Client: The target is a redoxin superfamily protein from Pseudomonadota.

Target sequence: MIARILTRFGIFLTLTAAFTVYAEDINKPLPACVLSTLNGGQTYDLQQFKGKVVYVDFWASWCGSCAKSFPYLNVLNDTYKDKGLQIIGINVDENVDDAKAFIESHPAQFSVAADASKQCATGFGVEAMPSTFLIDKKGIIRYVHLGFRAGETQDLEDKVAQLLAE

Starting minibinder: MIYTFKSTQDAIDHVERALDEGEPLSWRDLIMFLFQLRVILRDMDDLSEETREQIRDLIERLRRRLA

Predicted complex (target, then binder):
Amino acid sequence: MIARILTRFGIFLTLTAAFTVYAEDINKPLPACVLSTLNGGQTYDLQQFKGKVVYVDFWASWCGSCAKSFPYLNVLNDTYKDKGLQIIGINVDENVDDAKAFIESHPAQFSVAADASKQCATGFGVEAMPSTFLIDKKGIIRYVHLGFRAGETQDLEDKVAQLLAE
Amino acid sequence: MIYTFKSTQDAIDHVERALDEGEPLSWRDLIMFLFQLRVILRDMDDLSEETREQIRDLIERLRRRLA
Repeated sequence: MIARILTRFGIFLTLTAAFTVYAEDINKPLPACVLSTLNGGQTYDLQQFKGKVVYVDFWASWCGSCAKSFPYLNVLNDTYKDKGLQIIGINVDENVDDAKAFIESHPAQFSVAADASKQCATGFGVEAMPSTFLIDKKGIIRYVHLGFRAGETQDLEDKVAQLLAE
Repeated sequence: MIYTFKSTQDAIDHVERALDEGEPLSWRDLIMFLFQLRVILRDMDDLSEETREQIRDLIERLRRRLA
């Protein structure tokens, strides 16, 4: 009777509920992080964005919650890109074709970069997917946010606005 | 959690077994286990202190595997 209710729903509900409680203030310098474009041509370092607030979003093609975050990131990008915000979606797929297929289904209007080796993800201390890191104009990581849920978007935008005003 | 205690304990036991047996865990596996354990630790009000400490230990073991 009751057993058939329990088999599937905890995994989905647990994952969804968890995202609301995982924002933390931190104060850490940027790690060394060399990124490439998804096409593999150009490399760059996050240090080049000093003077801007940087919104780093670590994502993977196998991450359902990452798909849900992209429309929000597109709106945030449109609102703040001319006000000093740089959004960078860092992909951690080992196979770039998986990342490209994901982008075809979930278009990004913000910068997307590749971290196939996970060197950047390791340096940031990524412990959830997606993971958000907000970096101030001096290149200091100020906030980390684990996961994504639509109810958290105002808090993230408030953090962005706070950092932009500093 | 929304599920019964059995589901929470099953997650804890699964992660502990995987770590104790030295299973080759992918980066994806490590991230998913870390996230699940952090959810349990933060959302479950009625965990014993013994269980909380077990979870903290497992989180640290997983983090060492990510390093």

Consultant: Every structure and outcome here is a model's prediction, plausible but untested by experiment.

Client: The first candidate mutates the binder with R38D and D43G. What do those residues touch?

Consultant: Arg38, in the second helix, forms a salt bridge with the target's Glu127, while Asp43 has no lasting contact. The pair is predicted to diminish binding, and the model cannot place the binder reliably. Aspartate probably repels Glu127, though glycine may also loosen the helix.

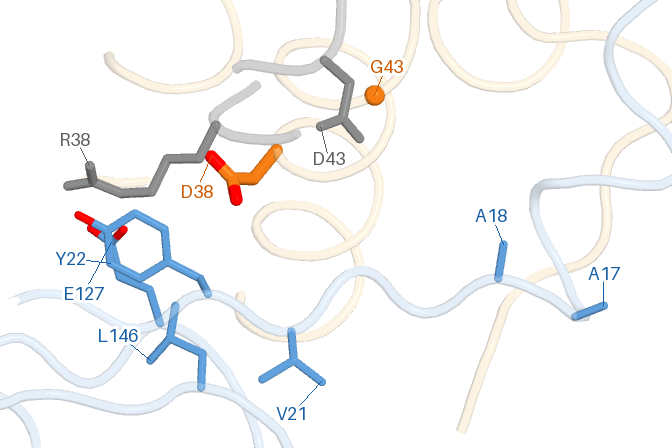
R38D and D43G with target residues including Val21, Glu127 and Leu146, showing old side chains in gray, new ones in orange and the target's in blue. Throughout, dashed lines are the polar contacts of just the one model drawn; the text follows the consensus of the predictions, so the two can differ.

Client: What about I2M?

Consultant: Ile2 lies in the binder's opening loop, off the interface. Predicted binding is essentially unchanged. The binder repositions, but methionine makes no contact either.

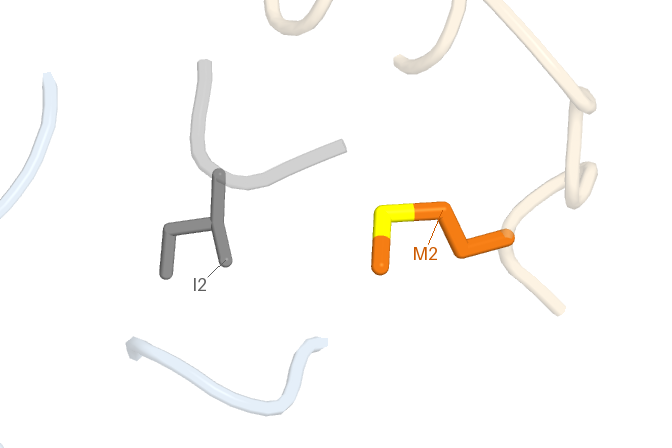
I2M, with no target residue near enough to draw.

Client: And L34K with R38W?

Consultant: Both second-helix residues meet the target's Glu127, Leu34 by packing and Arg38 by charge. This candidate is a comparable predicted binder. Lys34 takes over the salt bridge, and Trp38 and Phe35 reach the target's Leu146, but the binder's Arg63 loses Glu127. Gains and losses may cancel.

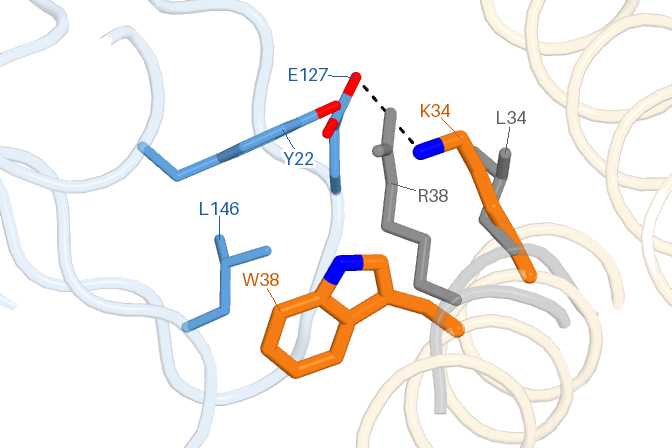
L34K and R38W with the target's Tyr22, Glu127 and Leu146.

Client: How about Y3V and I31N?

Consultant: Tyr3 is a loop residue without steady contacts; Ile31, in the second helix, rests against the target's Val126, Glu127 and Ala128. The result is a poorer predicted binder, with no dependable placement. Putting polar asparagine on that largely nonpolar patch is the likelier cause.

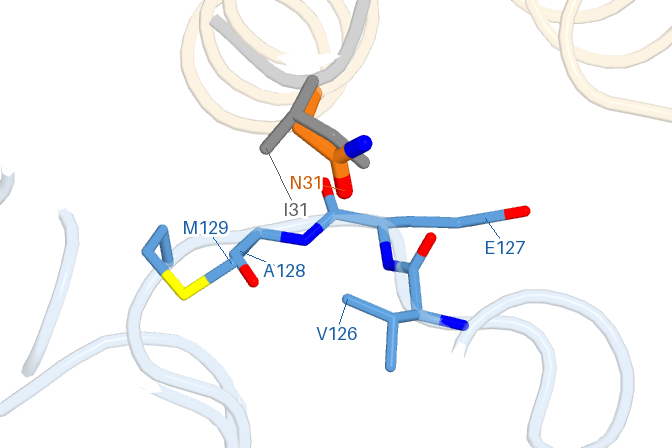
I31N overlaid on the earlier pose, with the target's Val126 through Met129.

Client: What happens with H14F and F35Q?

Consultant: His14, in the first helix, is off the interface, and Phe35 leans on the target's Ala128. Together the mutations are predicted to boost binding, making this the best design so far. Gln35 keeps Ala128 and hydrogen-bonds to the backbone of the target's Met129, which phenylalanine's side chain cannot do. That may explain the gain, although Phe14 could help without touching the target.

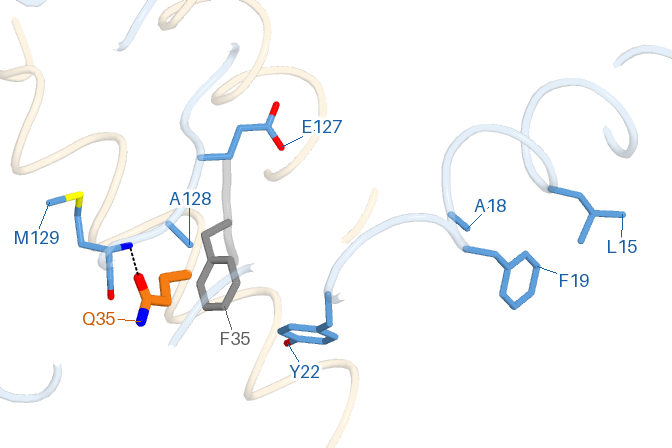
F35Q with target residues including Glu127, Ala128 and Met129.

Client: Building on that, what about I31V and R63M?

Consultant: Ile31 now spans the target's Val126 through Met129, and Arg63, in the third helix, pairs with Glu127. This is a much poorer predicted binder. The shorter valine loses Val126 and Met129, while uncharged methionine only grazes Glu127. Either loss could be responsible.

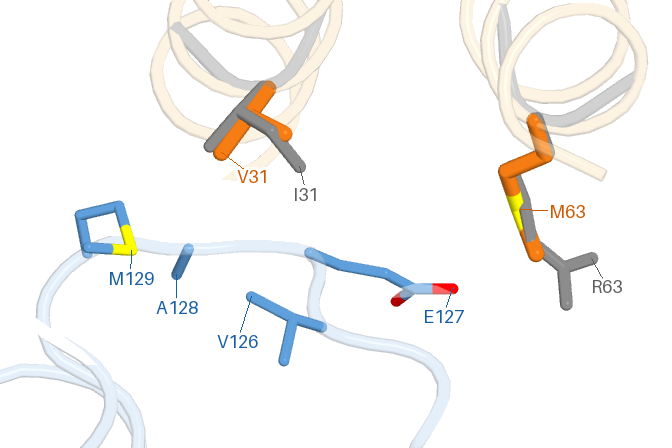
I31V and R63M with the target's Val126 through Met129.

Client: And I31Q with R42L?

Consultant: Ile31 covers that same stretch, and the binder's Arg42 sits near a like charge, the target's Arg149. The combination is predicted to diminish binding sharply, leaving no trustworthy arrangement. Any relief from repulsion seems outweighed, perhaps because glutamine cannot replace isoleucine's nonpolar packing.

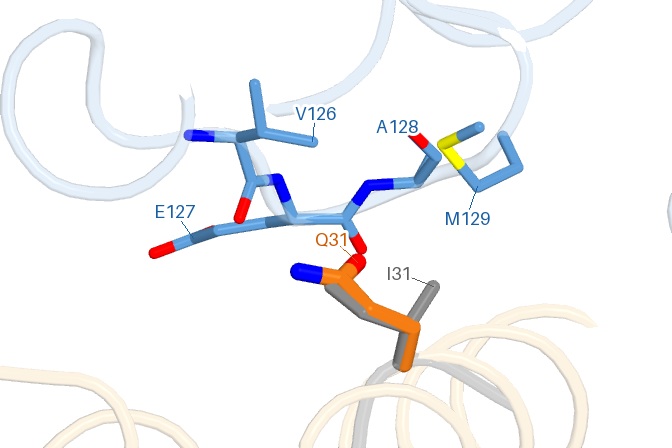
I31Q overlaid on the earlier pose, with the target's Val126 through Met129.

Client: What does R38H do?

Consultant: Arg38 lies against the target's Glu127 and forms a salt bridge with it. The histidine version is a better predicted binder and becomes the best design so far. His38 hydrogen-bonds to Glu127 and packs against both it and the target's Leu146, although the binder shifts and Ile31 loses Met129. A compact polar ring apparently serves both neighbors; tryptophan also reached Leu146, but without bonding to Glu127.

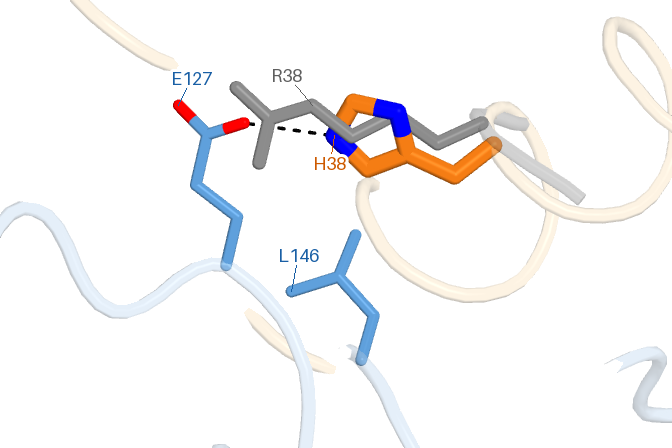
R38H with the target's Glu127 and Leu146.

Client: How do V39I and R63Q fare?

Consultant: Val39, in the second helix, brushes the target's Ala18 and Thr20, while Arg63 holds its salt bridge to Glu127. These mutations are predicted to diminish binding. Ile39 finds no stable contact, and Gln63 keeps the packing but offers a neutral hydrogen bond. Losing the charge pair is a plausible cause.

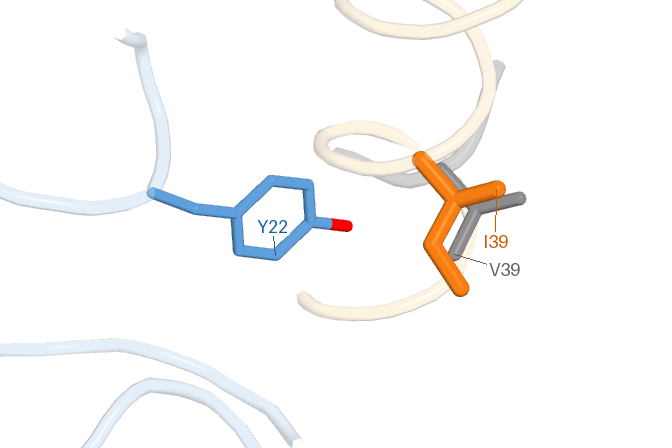
V39I with the target's Tyr22.

Client: What about E23F?

Consultant: Glu23 sits in a binder loop with no regular target partner. Predicted binding stays level. The binder moves, yet the new ring finds nothing to settle against.

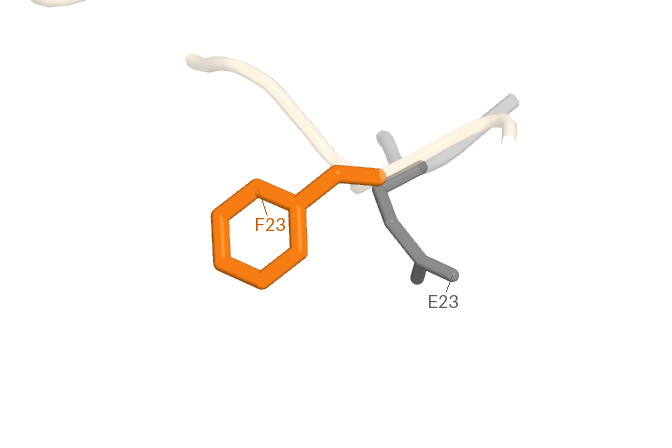
E23F, with no target residue within drawing range.

Client: And A18M with F33V?

Consultant: The binder's Ala18 and Phe33, in the first and second helices, both lie outside the interface. The candidate is neither a better nor a poorer predicted binder. Despite some repositioning, neither replacement engages the target.

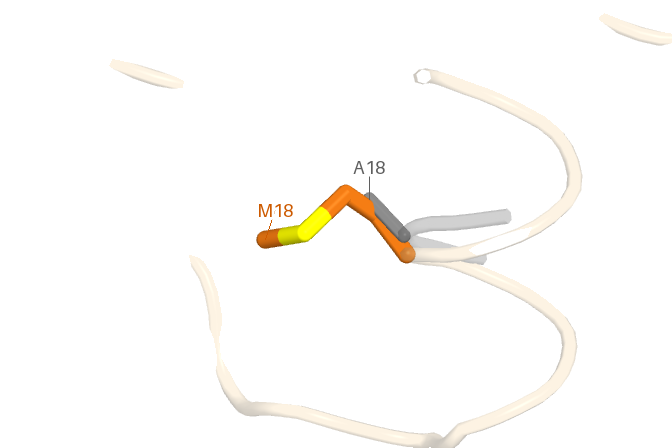
A18M, with no target residue close enough to show.

Client: What does S7D bring?

Consultant: Ser7, in the opening loop, has no sustained target contact. The mutation is predicted to leave binding much as it is. The added charge gains no partner on the target.

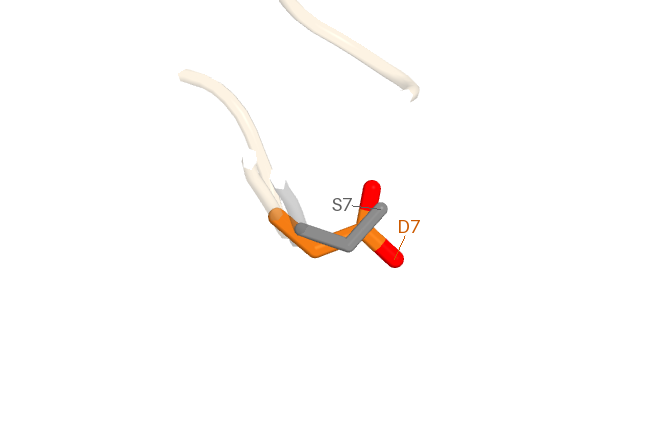
S7D, with no target residue nearby to draw.

Client: How about Q35P and L66I?

Consultant: Gln35 touches the target's Ala128 and hydrogen-bonds to the backbone of Met129, while its own backbone bonds to that of Glu127. Leu66, in the third helix, skims the target's Thr122 and Val126. A far poorer predicted binder results, with no credible docking. Proline is the main suspect, since it lacks both glutamine's amide and a backbone NH, and tends to distort helices.

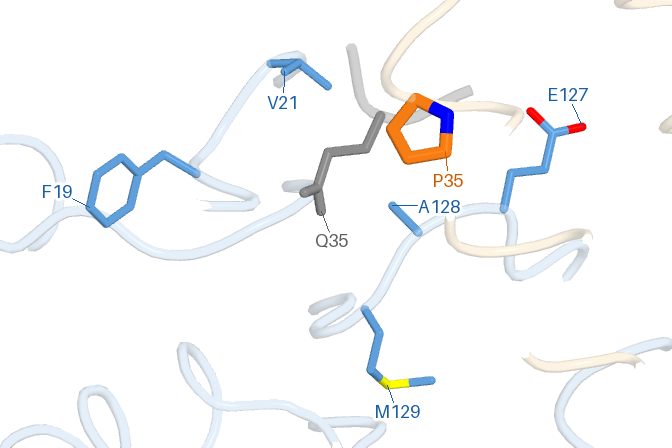
Q35P with target residues including Glu127, Ala128 and Met129.

Client: And Y3F with I31A?

Consultant: Tyr3 remains off the interface, and Ile31 sits on the target's Val126, Glu127 and Ala128. The pair is predicted to diminish binding greatly, and the binder's position becomes uncertain. Alanine is nonpolar but probably too small to fill isoleucine's space.

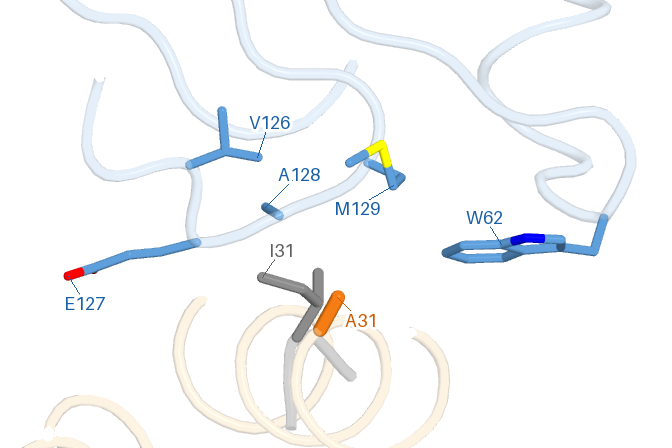
I31A with the target's Trp62 and Val126 through Met129.

Client: What about K6R and E23Y?

Consultant: Neither Lys6 nor Glu23, both in binder loops, holds on to the target. Predicted binding shows no real change. The binder shifts, but the replacements also lack lasting contacts.

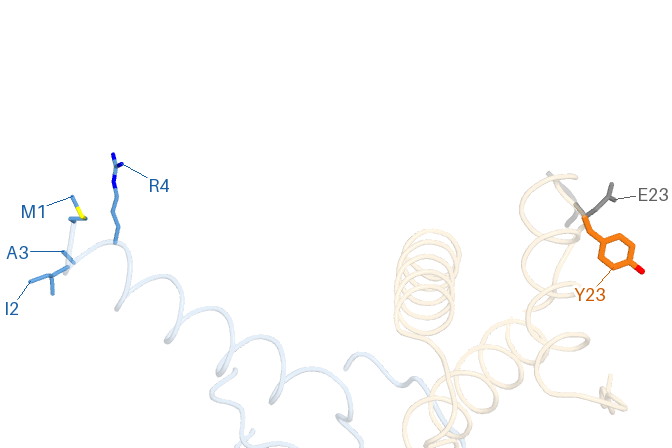
E23Y with the target's Met1 through Arg4.

Client: What happens with V39D and M44T?

Consultant: Val39 only lightly meets the target's Ala18 and Thr20, and the loop residue Met44 has no steady partner. This candidate is a better predicted binder, so it is now the best design so far. Asp39 forms a salt bridge with the target's Arg149, while Thr44 stays out of contact. The new charge pair is the likely reason, though it is not tested alone.

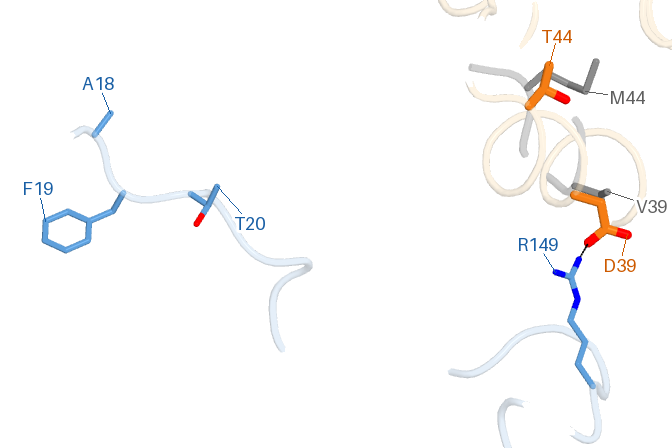
V39D and M44T with the target's Ala18, Phe19, Thr20 and Arg149.

Client: And L34R with D39G?

Consultant: Leu34 packs against the target's Glu127, and Asp39 pairs with Arg149. The mutations are predicted to diminish binding substantially. Arg34 adds a salt bridge to Glu127, but Gly39 loses Arg149. The binder's Trp27 also trades the target's Val126 for Ala121, and Ile31 regains Met129. The lost charge pair and glycine's flexibility in a helix probably outweigh the gains.

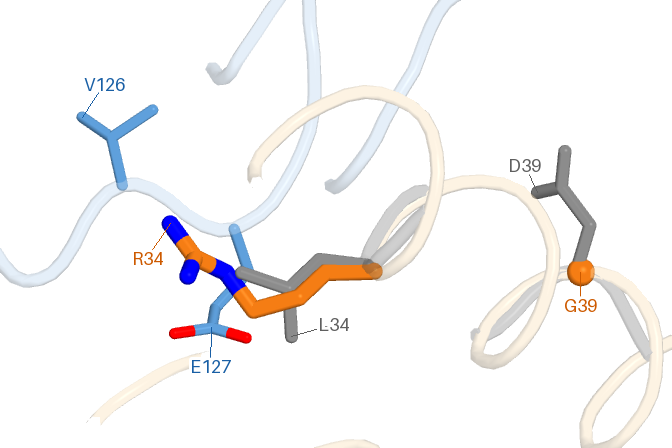
L34R and D39G with the target's Val126 and Glu127.

Client: Which design comes out best overall?

Consultant: The one carrying H14F, F35Q, R38H, V39D and M44T. It is a far better predicted binder than the start, with a confidently modelled interface.

Final sequence: MIYTFKSTQDAIDFVERALDEGEPLSWRDLIMFLQQLHDILRDTDDLSEETREQIRDLIERLRRRLA

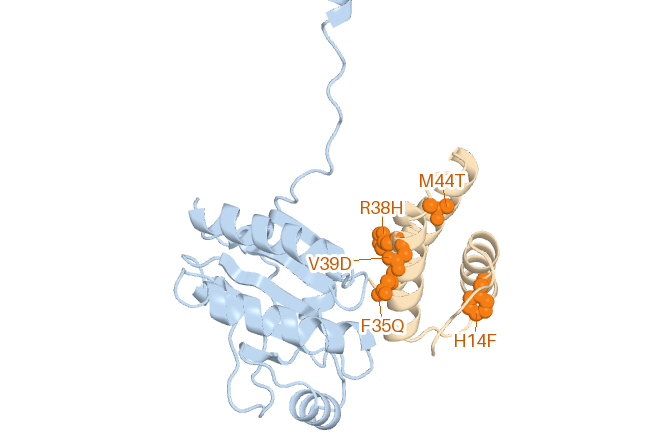
The final complex, with the target pale blue, the binder pale orange and side chains differing from the start as orange spheres.

Client: What does this target want from a binder?

Consultant: The predictions favor a helix laid along the target's Val126 through Met129, with a bulky, branched nonpolar residue at binder position 31. Every candidate replacing Ile31 is a poorer predicted binder, though each carries another mutation. The binder's Trp27 packs against the target's Trp62, Val92, Lys118, Val126 and Met129, and Arg28 against Trp62, but neither is varied.

Around the target's Glu127, the model prefers histidine at binder position 38, which also reaches Leu146, and a positive arginine at 63. Leucine suffices at 34, where candidates adding positive charge bring no net gain. Glutamine at 35 suits the exposed backbone of the target's Met129. Aspartate at 39 pairs with the target's Arg149, as does the binder's Asp43, despite Arg42's like charge nearby.

The predictions argue against small or polar residues at 31, negative charge at 38, neutral residues at 63, and proline or glycine in the contacting helix. Candidates that change only positions away from the interface make little predicted difference.